The target was a single-stranded DNA-binding protein from Eubacteriales.

Target sequence: MNQVHLLGNLTKDLELKEGKETQTPYVQFTLAVDDKKAKKDQKTYFIDVVAFRQKAKLLVKYGVKGTSLIVHGKLMSYSYTNKEDDRVYATKVLLEDFEFIGNTKRDESLIAEIAATTENVNSTNEVY

Starting nanobody, numbered sequentially along the chain: QVQLQESGGGLVQAGGSLRLSCAASRSIDSISSMNWYRQPPGMQRELVATITKRGRTDYADSVKGRFTISRDRARNTVYLQMNSLKPEDTGVYYCNATIDDSSPGLQADYWGQGTQVTVSS

Predicted starting complex, target first:
């Protein structure tokens, strides 16, 4: 089982990007997640998330700095070769689904667009 | 997008040598690794040799000491020198370029058309 559920706020406005080789639309963002269950110290965790394709487009279209959202996803391990020809390994949350919180004033077309998306974006090519 | 063109295949007697070439349409300095694969008759494609952007090489156990991967940056070309060829080296040899996509966790692979190598006993 590999599942992650986060509630937090966008730390920045979002920019839709496109993979240079795959032409896959994507967005990377950091979610500020408060851990107020800590008895004495409030702690904020900054969690890196990536979204692909239609869900990335919706996030960028409707999300702004400070937007509150729930992320449903999984841990994604991946690797890449850096400038020094070293294989670097990294982990991000791969977004599979999301919900905006406090967006009851959002357009019905947004709600319909989100409900219509069932895309699975787990596409990882392995080269180590 | 990268276009790859293999050449240098053919029919050769056991114990002989061939040199395969793979010309790339983009600078090989922008490619994460260049690879040679082969597909023996009726079998799955298998990795034979790799050369990374920095020039590190690796080989399948079955070809170590007999095959050498190298490159010519000026010609954007990668080579596979195949010595002491055996009938089991027979197959279609494919050039492959692997490029890490700018998006996290994705990669692109580009393949040549392949070149036939036949080693007669």
């Amino acid at each position: 089982m590999n599942q992650v559920h986060l509630l937090g706020n966008l730390t920045k406005d979002l920019e839709l990007k496109e993979g240079k080789e795959t032409q896959t639309p994507y967005v990377q963002f950091t979610l500020a997640v408060d851990d107020k269950k800590a008895k004495k110290d409030q702690k904020t965790y900054f969690i890196d998330v990536v979204a692909f394709r239609q869900k990335a487009k919706l996030l960028v279209k409707y999300g702004v700095k400070g937007t509150s959202l729930i992320v449903h996803g999984k841990l994604m391990s991946y690797s890449y070769t850096n400038k020094e020809d070293d294989r670097v390994y990294a982990t991000k949350v791969l977004l599979e689904d999301f919900e905006f919180i406090g967006n009851t004033k959002r357009d019905e077309s947004l709600i319909a667009e989100i409900a219509a998306t069932t895309e699975n974006v787990n596409s990882t090519n392995e080269v180590y | 997008q990268v276009q790859l063109q293999e050449s240098g295949g053919g029919l050769v007697q056991a114990g002989g040598s061939l040199r395969l070439s793979c010309a790339a349409s983009r600078s090989i300095d922008s490619i994460s690794s260049m690879n040679w694969y082969r597909q023996p008759p009726g079998m799955q494609r298998e990795l034979v040799a790799t050369i990374t952007k920095r020039g590190r090489t690796d080989y399948a156990d079955s070809v170590k000491g007999r095959f050498t991967i190298s490159r010519d940056r000026a010609r954007n070309t990668v080579y596979l020198q195949m010595n002491s060829l055996k009938p089991e080296d027979t197959g279609v040899y494919y050039c492959n370029a692997t490029i890490d996509d700018s998006s996290p966790g994705l990669q692109a692979d580009y393949w040549g058309q392949g070149t036939q190598v036949t080693v007669s006993s």

All structures and outcomes were computed rather than measured by experiment.

## Trial 1

When Arg56Ser/Asp100Tyr/Ser102Asp was introduced into the starting design, predicted binding was essentially unchanged, and the substitutions were not kept. In CDR3, Asp100 had formed a salt bridge with target Arg87 and contacted Tyr80 and Thr81; tyrosine retained only Arg87, through a hydrogen bond and packing. Asp102 still bonded to the backbone of target Lys20 but no longer to Tyr26. Position 56 in CDR2 had no stable contact either way.

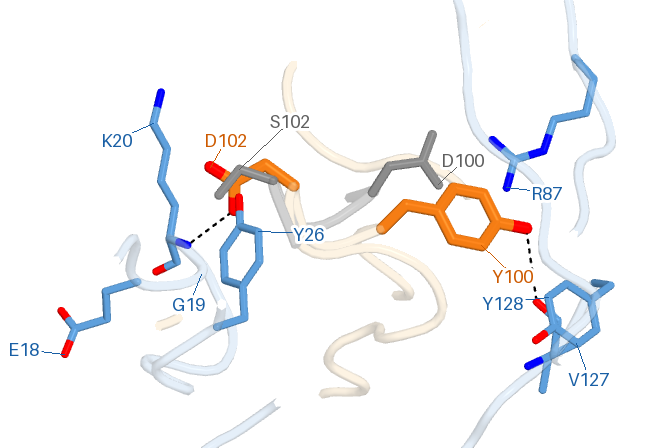
Ser102Asp and Asp100Tyr are shown with target Lys20, Tyr26 and Arg87 (old side chains gray, new ones orange, target blue). Here and below, any dashes link polar atoms that lie close in one sampled model; only those that persist from model to model count as bonds in the text.

## Trial 2

Applied to the running best, Ser32Gly/Asp101Ser/Gly105Ala was predicted to disfavor binding strongly. The variant could not be placed reliably on the target. Binder Asp101 had hydrogen-bonded to the backbone of the target's Lys20–Thr22 loop, a network serine probably could not reproduce, although the substitutions were not separated. Ser32 in CDR1 and Gly105 in CDR3 had only grazed the target.

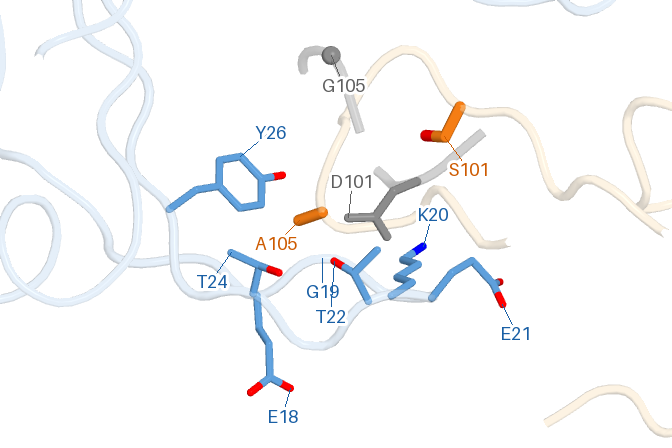
Asp101Ser and Gly105Ala, laid onto the earlier design's pose, are shown with target Lys20, Glu21 and Thr22.

## Trial 3

Predicted binding deteriorated after Arg56Gln/Asp101Glu/Ser102Asp, and no dependable pose emerged. Glutamate preserved the charge of binder Asp101, but its extra methylene may have misaligned the carboxylate with the target loop. Asp102 had been tolerated in trial 1 and Arg56 lacked stable contacts, making position 101 the likeliest cause.

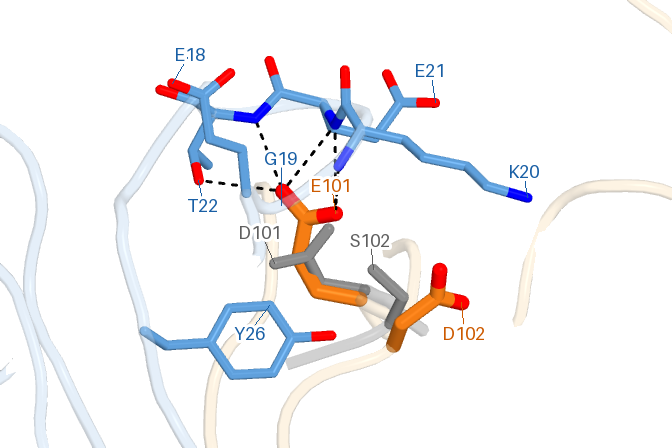
Asp101Glu and Ser102Asp are shown with target Lys20, Glu21, Thr22 and Tyr26.

## Trial 4

Asp101Ser/Ser103Trp/Gly105Phe appeared detrimental to predicted binding. Besides losing Asp101, the binder gained two large aromatics where Ser103 had rested against target Tyr26 and Gly105 had brushed Met76 and Tyr78. Crowding was plausible, but the pose was too uncertain to show it.

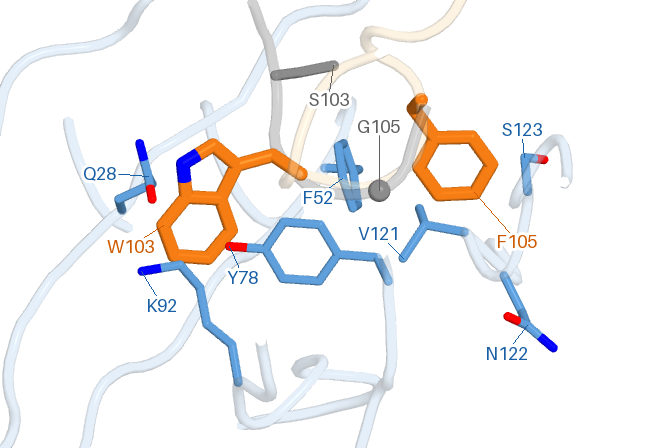
Ser103Trp and Gly105Phe, laid onto the earlier design's pose, are shown with target Gln28, Phe52, Tyr78 and Lys92.

## Trial 5

When Ser33Thr/Asp100Gly/Gln107Arg was introduced, predicted binding weakened, and the binding mode was unresolved. Glycine removed the side chain that had paired with target Arg87, while binder Arg107 put a potentially repulsive charge where glutamine had lightly touched that same arginine. Ser33 had made no stable contact.

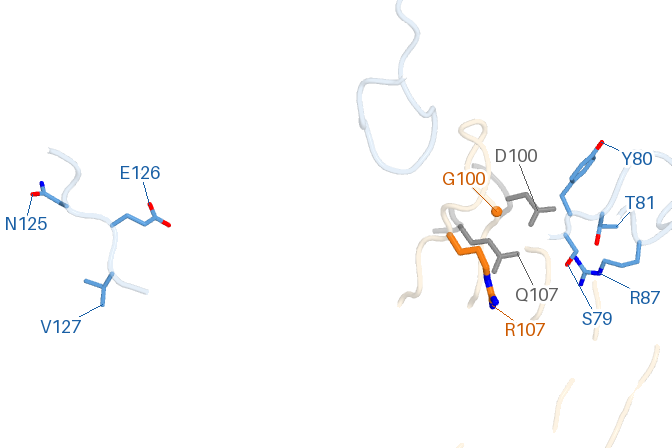
Asp100Gly and Gln107Arg are shown with target Tyr80, Thr81 and Arg87.

## Trial 6

Applied alone to the running best, Asp101Arg strongly disfavored predicted binding and left no reliable pose. This isolated the importance of binder position 101. A short carboxylate can accept hydrogen bonds from backbone amides, as Asp101 presumably did at target Lys20–Thr22, whereas arginine is a long, positively charged donor.

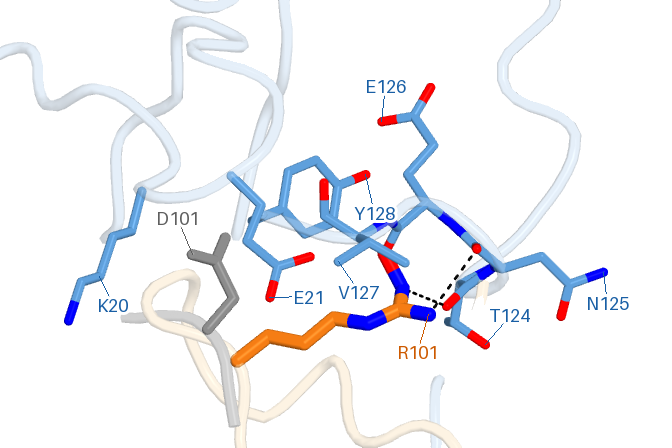
Asp101Arg is shown with target Lys20 and Glu21.

## Trial 7

Predicted binding improved after Ser32Asp/Ser33Leu/Ser103Gly, and this variant became the running best. The new side chains did little directly: Asp32 had no stable partner, Leu33 grazed target Thr81 and Arg87, and Gly103 loosened the contact with target Tyr26.

Elsewhere, binder Arg56 gained a salt bridge with target Asp86, Arg54 bonded to the Lys83 backbone, and Ser102 left Lys20 while adding a hydrogen bond to Tyr26. The gain may have come from this resettling of the loops, and no single substitution could be credited.

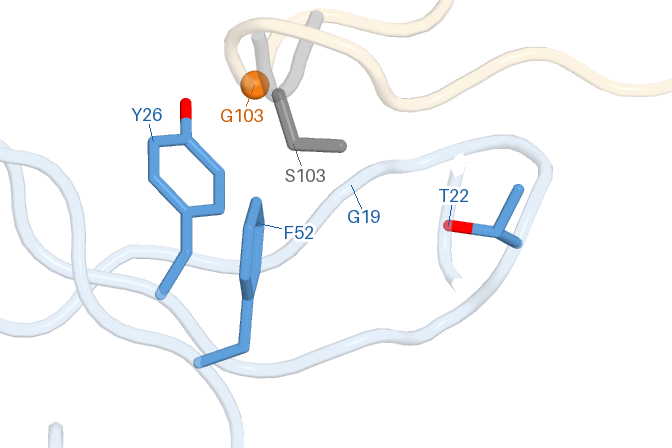
Ser103Gly is shown with target Thr22, Tyr26 and Phe52.

## Trial 8

Arg54Lys/Asp101Ser/Gly105Met appeared detrimental to computed binding. Lys54 kept the arginine's contacts with target Lys83 and Asp85, and Met105 settled against target Val50, Phe52, Met76, Tyr78, Lys92 and Leu94. Ser101, however, retained only a bond to the target's Lys20 backbone, and binder Ser102 and Pro104 also lost contacts. The added hydrophobic packing apparently failed to offset these losses.

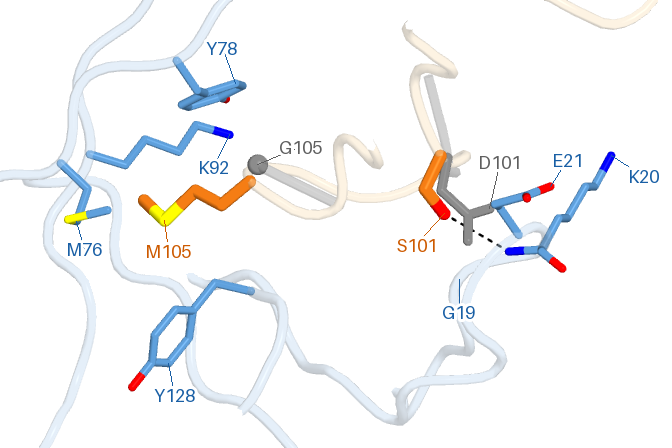
Asp101Ser and Gly105Met are shown with target Lys20, Glu21, Met76 and Tyr78.

## Trial 9

When Leu33Ile/Thr52Ala/Gly105Gln was introduced, predicted binding weakened sharply, with no trustworthy pose. Alanine removed the CDR2 hydroxyl available to bond with target Asp85, isoleucine changed the branching near target Arg87, and glutamine added a polar group beside target Met76 and Tyr78. Any of these could have contributed.

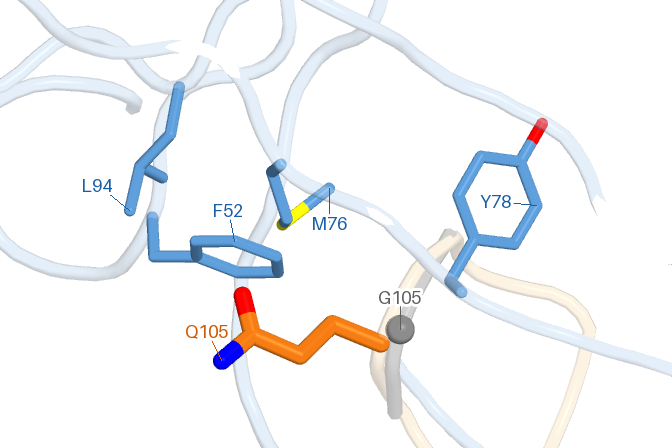
Gly105Gln is shown with target Phe52, Met76, Tyr78 and Leu94.

## Trial 10

Applied to the running best, Gln107Thr was predicted to favor binding and was carried forward. In CDR3, glutamine had skimmed target Thr22, Ser79 and Arg87; threonine skimmed only Thr22. Binder Asp32 now hydrogen-bonded to target Thr81 and Leu33 lay against Arg87, although CDR2 lost hydrogen bonds to target Lys83 and Asp85. The shorter side chain may have let CDR1 sit closer.

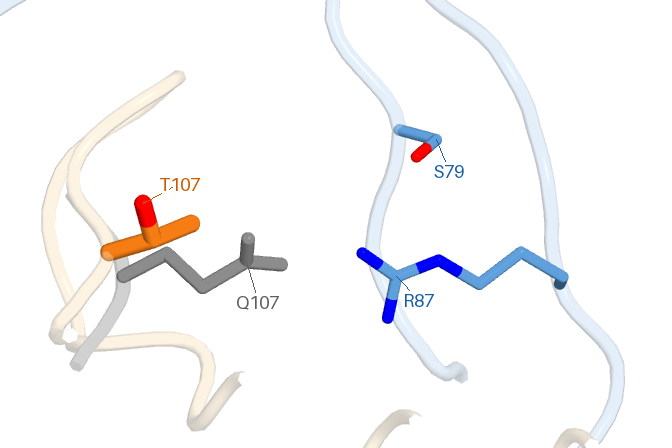
Gln107Thr is shown with target Ser79 and Arg87.

## Trial 11

Modelled binding improved after Arg54Asn/Asp58Asn/Ser102Gly, and all three substitutions were kept. Asn54 exchanged a salt bridge with target Asp86 for a hydrogen bond, and a bond to the Glu84 backbone for another to the Asp85 backbone. A compact amide thus seemed adequate for this acidic stretch. Gly102 gave up bonds to target Glu18 and Tyr26, while binder Leu106 gained contact with Tyr26, perhaps through greater loop flexibility. Position 58 had no stable contact, and individual contributions were unresolved.

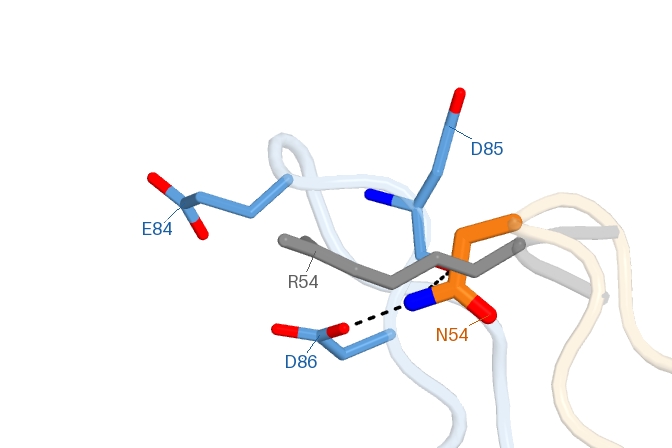
Arg54Asn is shown with target Glu84, Asp85 and Asp86.

## Trial 12

Pro104Ile appeared detrimental to predicted binding. Proline had nestled against target Gln28, Val50, Tyr78 and Lys92; isoleucine reached only Tyr26, which binder Leu106 no longer touched. New contacts from binder residues 100, 101 and 103 did not compensate. Since both side chains are nonpolar, proline's compact ring and backbone constraint probably mattered.

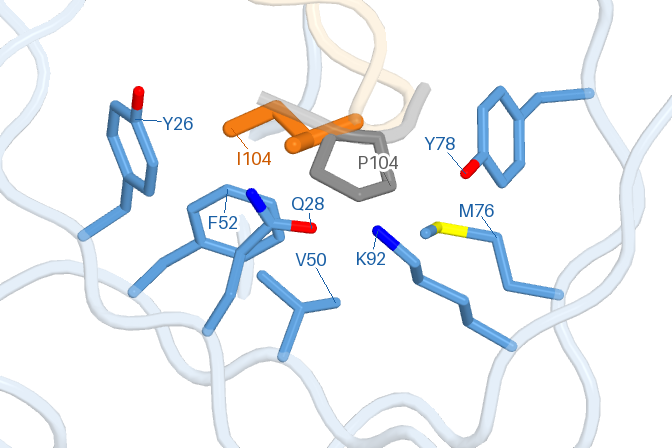
Pro104Ile is shown with target Tyr26, Gln28, Val50, Tyr78 and Lys92.

## Trial 13

When Lys53Phe/Gly105Tyr/Tyr110Trp was introduced, predicted binding was greatly weakened, and the binder's placement was uncertain. Phenylalanine removed a CDR2 positive charge beside target Asp85, and tryptophan lacked the hydroxyl with which Tyr110 had probably bonded to target Glu21. Tyr105 added bulk near target Met76 and Tyr78. These effects could not be separated.

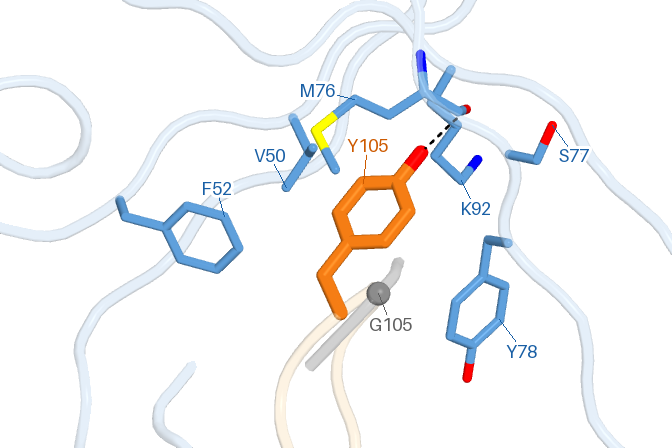
Gly105Tyr is shown with target Phe52, Met76 and Tyr78.

## Trial 14

Applied to the running best, Leu33Val/Asp100Glu/Tyr110Leu strongly disfavored computed binding, yielding no credible pose. Shortening binder Leu33 and lengthening Asp100 may have disturbed their shared contact with target Arg87, despite the conserved chemistry. Leucine's side chain also could not replace the hydrogen bond from Tyr110 to target Glu21.

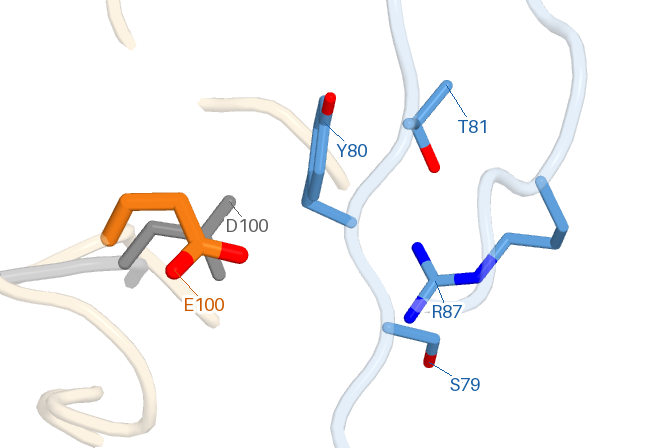
Asp100Glu is shown with target Tyr80, Thr81 and Arg87.

## Trial 15

Predicted binding deteriorated greatly after Leu33Trp/Gly102Phe/Gly105Trp, and the complex could not be modelled with confidence. Aromatics replaced the leucine against target Arg87 and two glycines lying near target Tyr26, Gln28, Met76 and Tyr78. Crowding or restriction of the CDR3 backbone was a possible explanation.

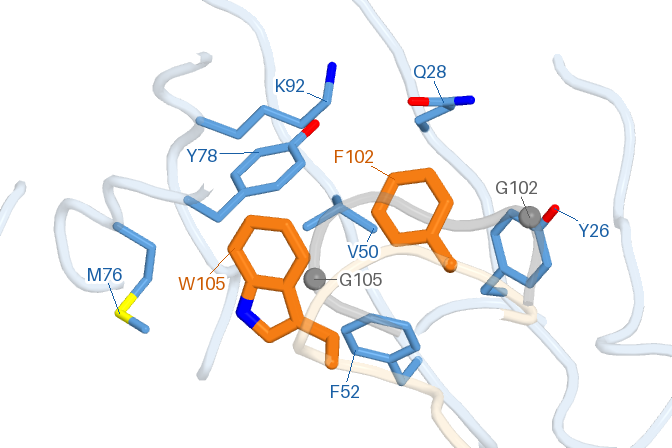
Gly102Phe and Gly105Trp are shown with target Tyr26, Gln28, Met76 and Tyr78.

## Overall result

The best design came from trial 11 and carried Ser32Asp/Ser33Leu/Arg54Asn/Asp58Asn/Ser102Gly/Ser103Gly/Gln107Thr. It was predicted to bind far better than the starting nanobody, with a confidently modelled interface.

Final sequence: QVQLQESGGGLVQAGGSLRLSCAASRSIDSIDLMNWYRQPPGMQRELVATITKNGRTNYADSVKGRFTISRDRARNTVYLQMNSLKPEDTGVYYCNATIDDGGPGLTADYWGQGTQVTVSS

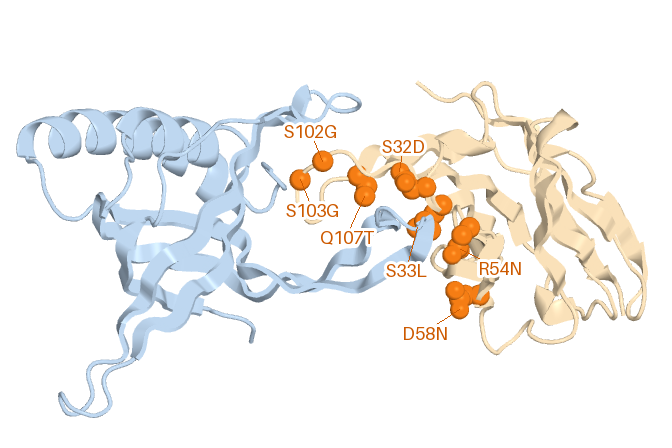
The final complex is shown with the target pale blue, the binder pale orange and the side chains that differ from the start as orange spheres.

The predictions favored a binder that engaged three target regions. At the Lys20–Thr22 loop, they favored the short carboxylate of binder Asp101, with Arg26 and Tyr110 bonding to target Glu21. On the neighboring strands, they favored the compact Pro104 against target Val50 and Tyr78, and the hydrophobic Leu106 against Tyr26 and Phe52. Along target Tyr80–Arg87, binder Asp100 and Leu33 met Arg87, while the polar Asp32, Lys53 and Asn54 engaged Thr81, Asp85 and Asp86. Small residues were preferred at binder positions 102, 103 and 107.

The clearest changes to avoid were replacing binder Asp101 or Pro104. Every variant that replaced Gly105 or added aromatic bulk at 102 or 103 also had weaker predicted binding, although always alongside other substitutions.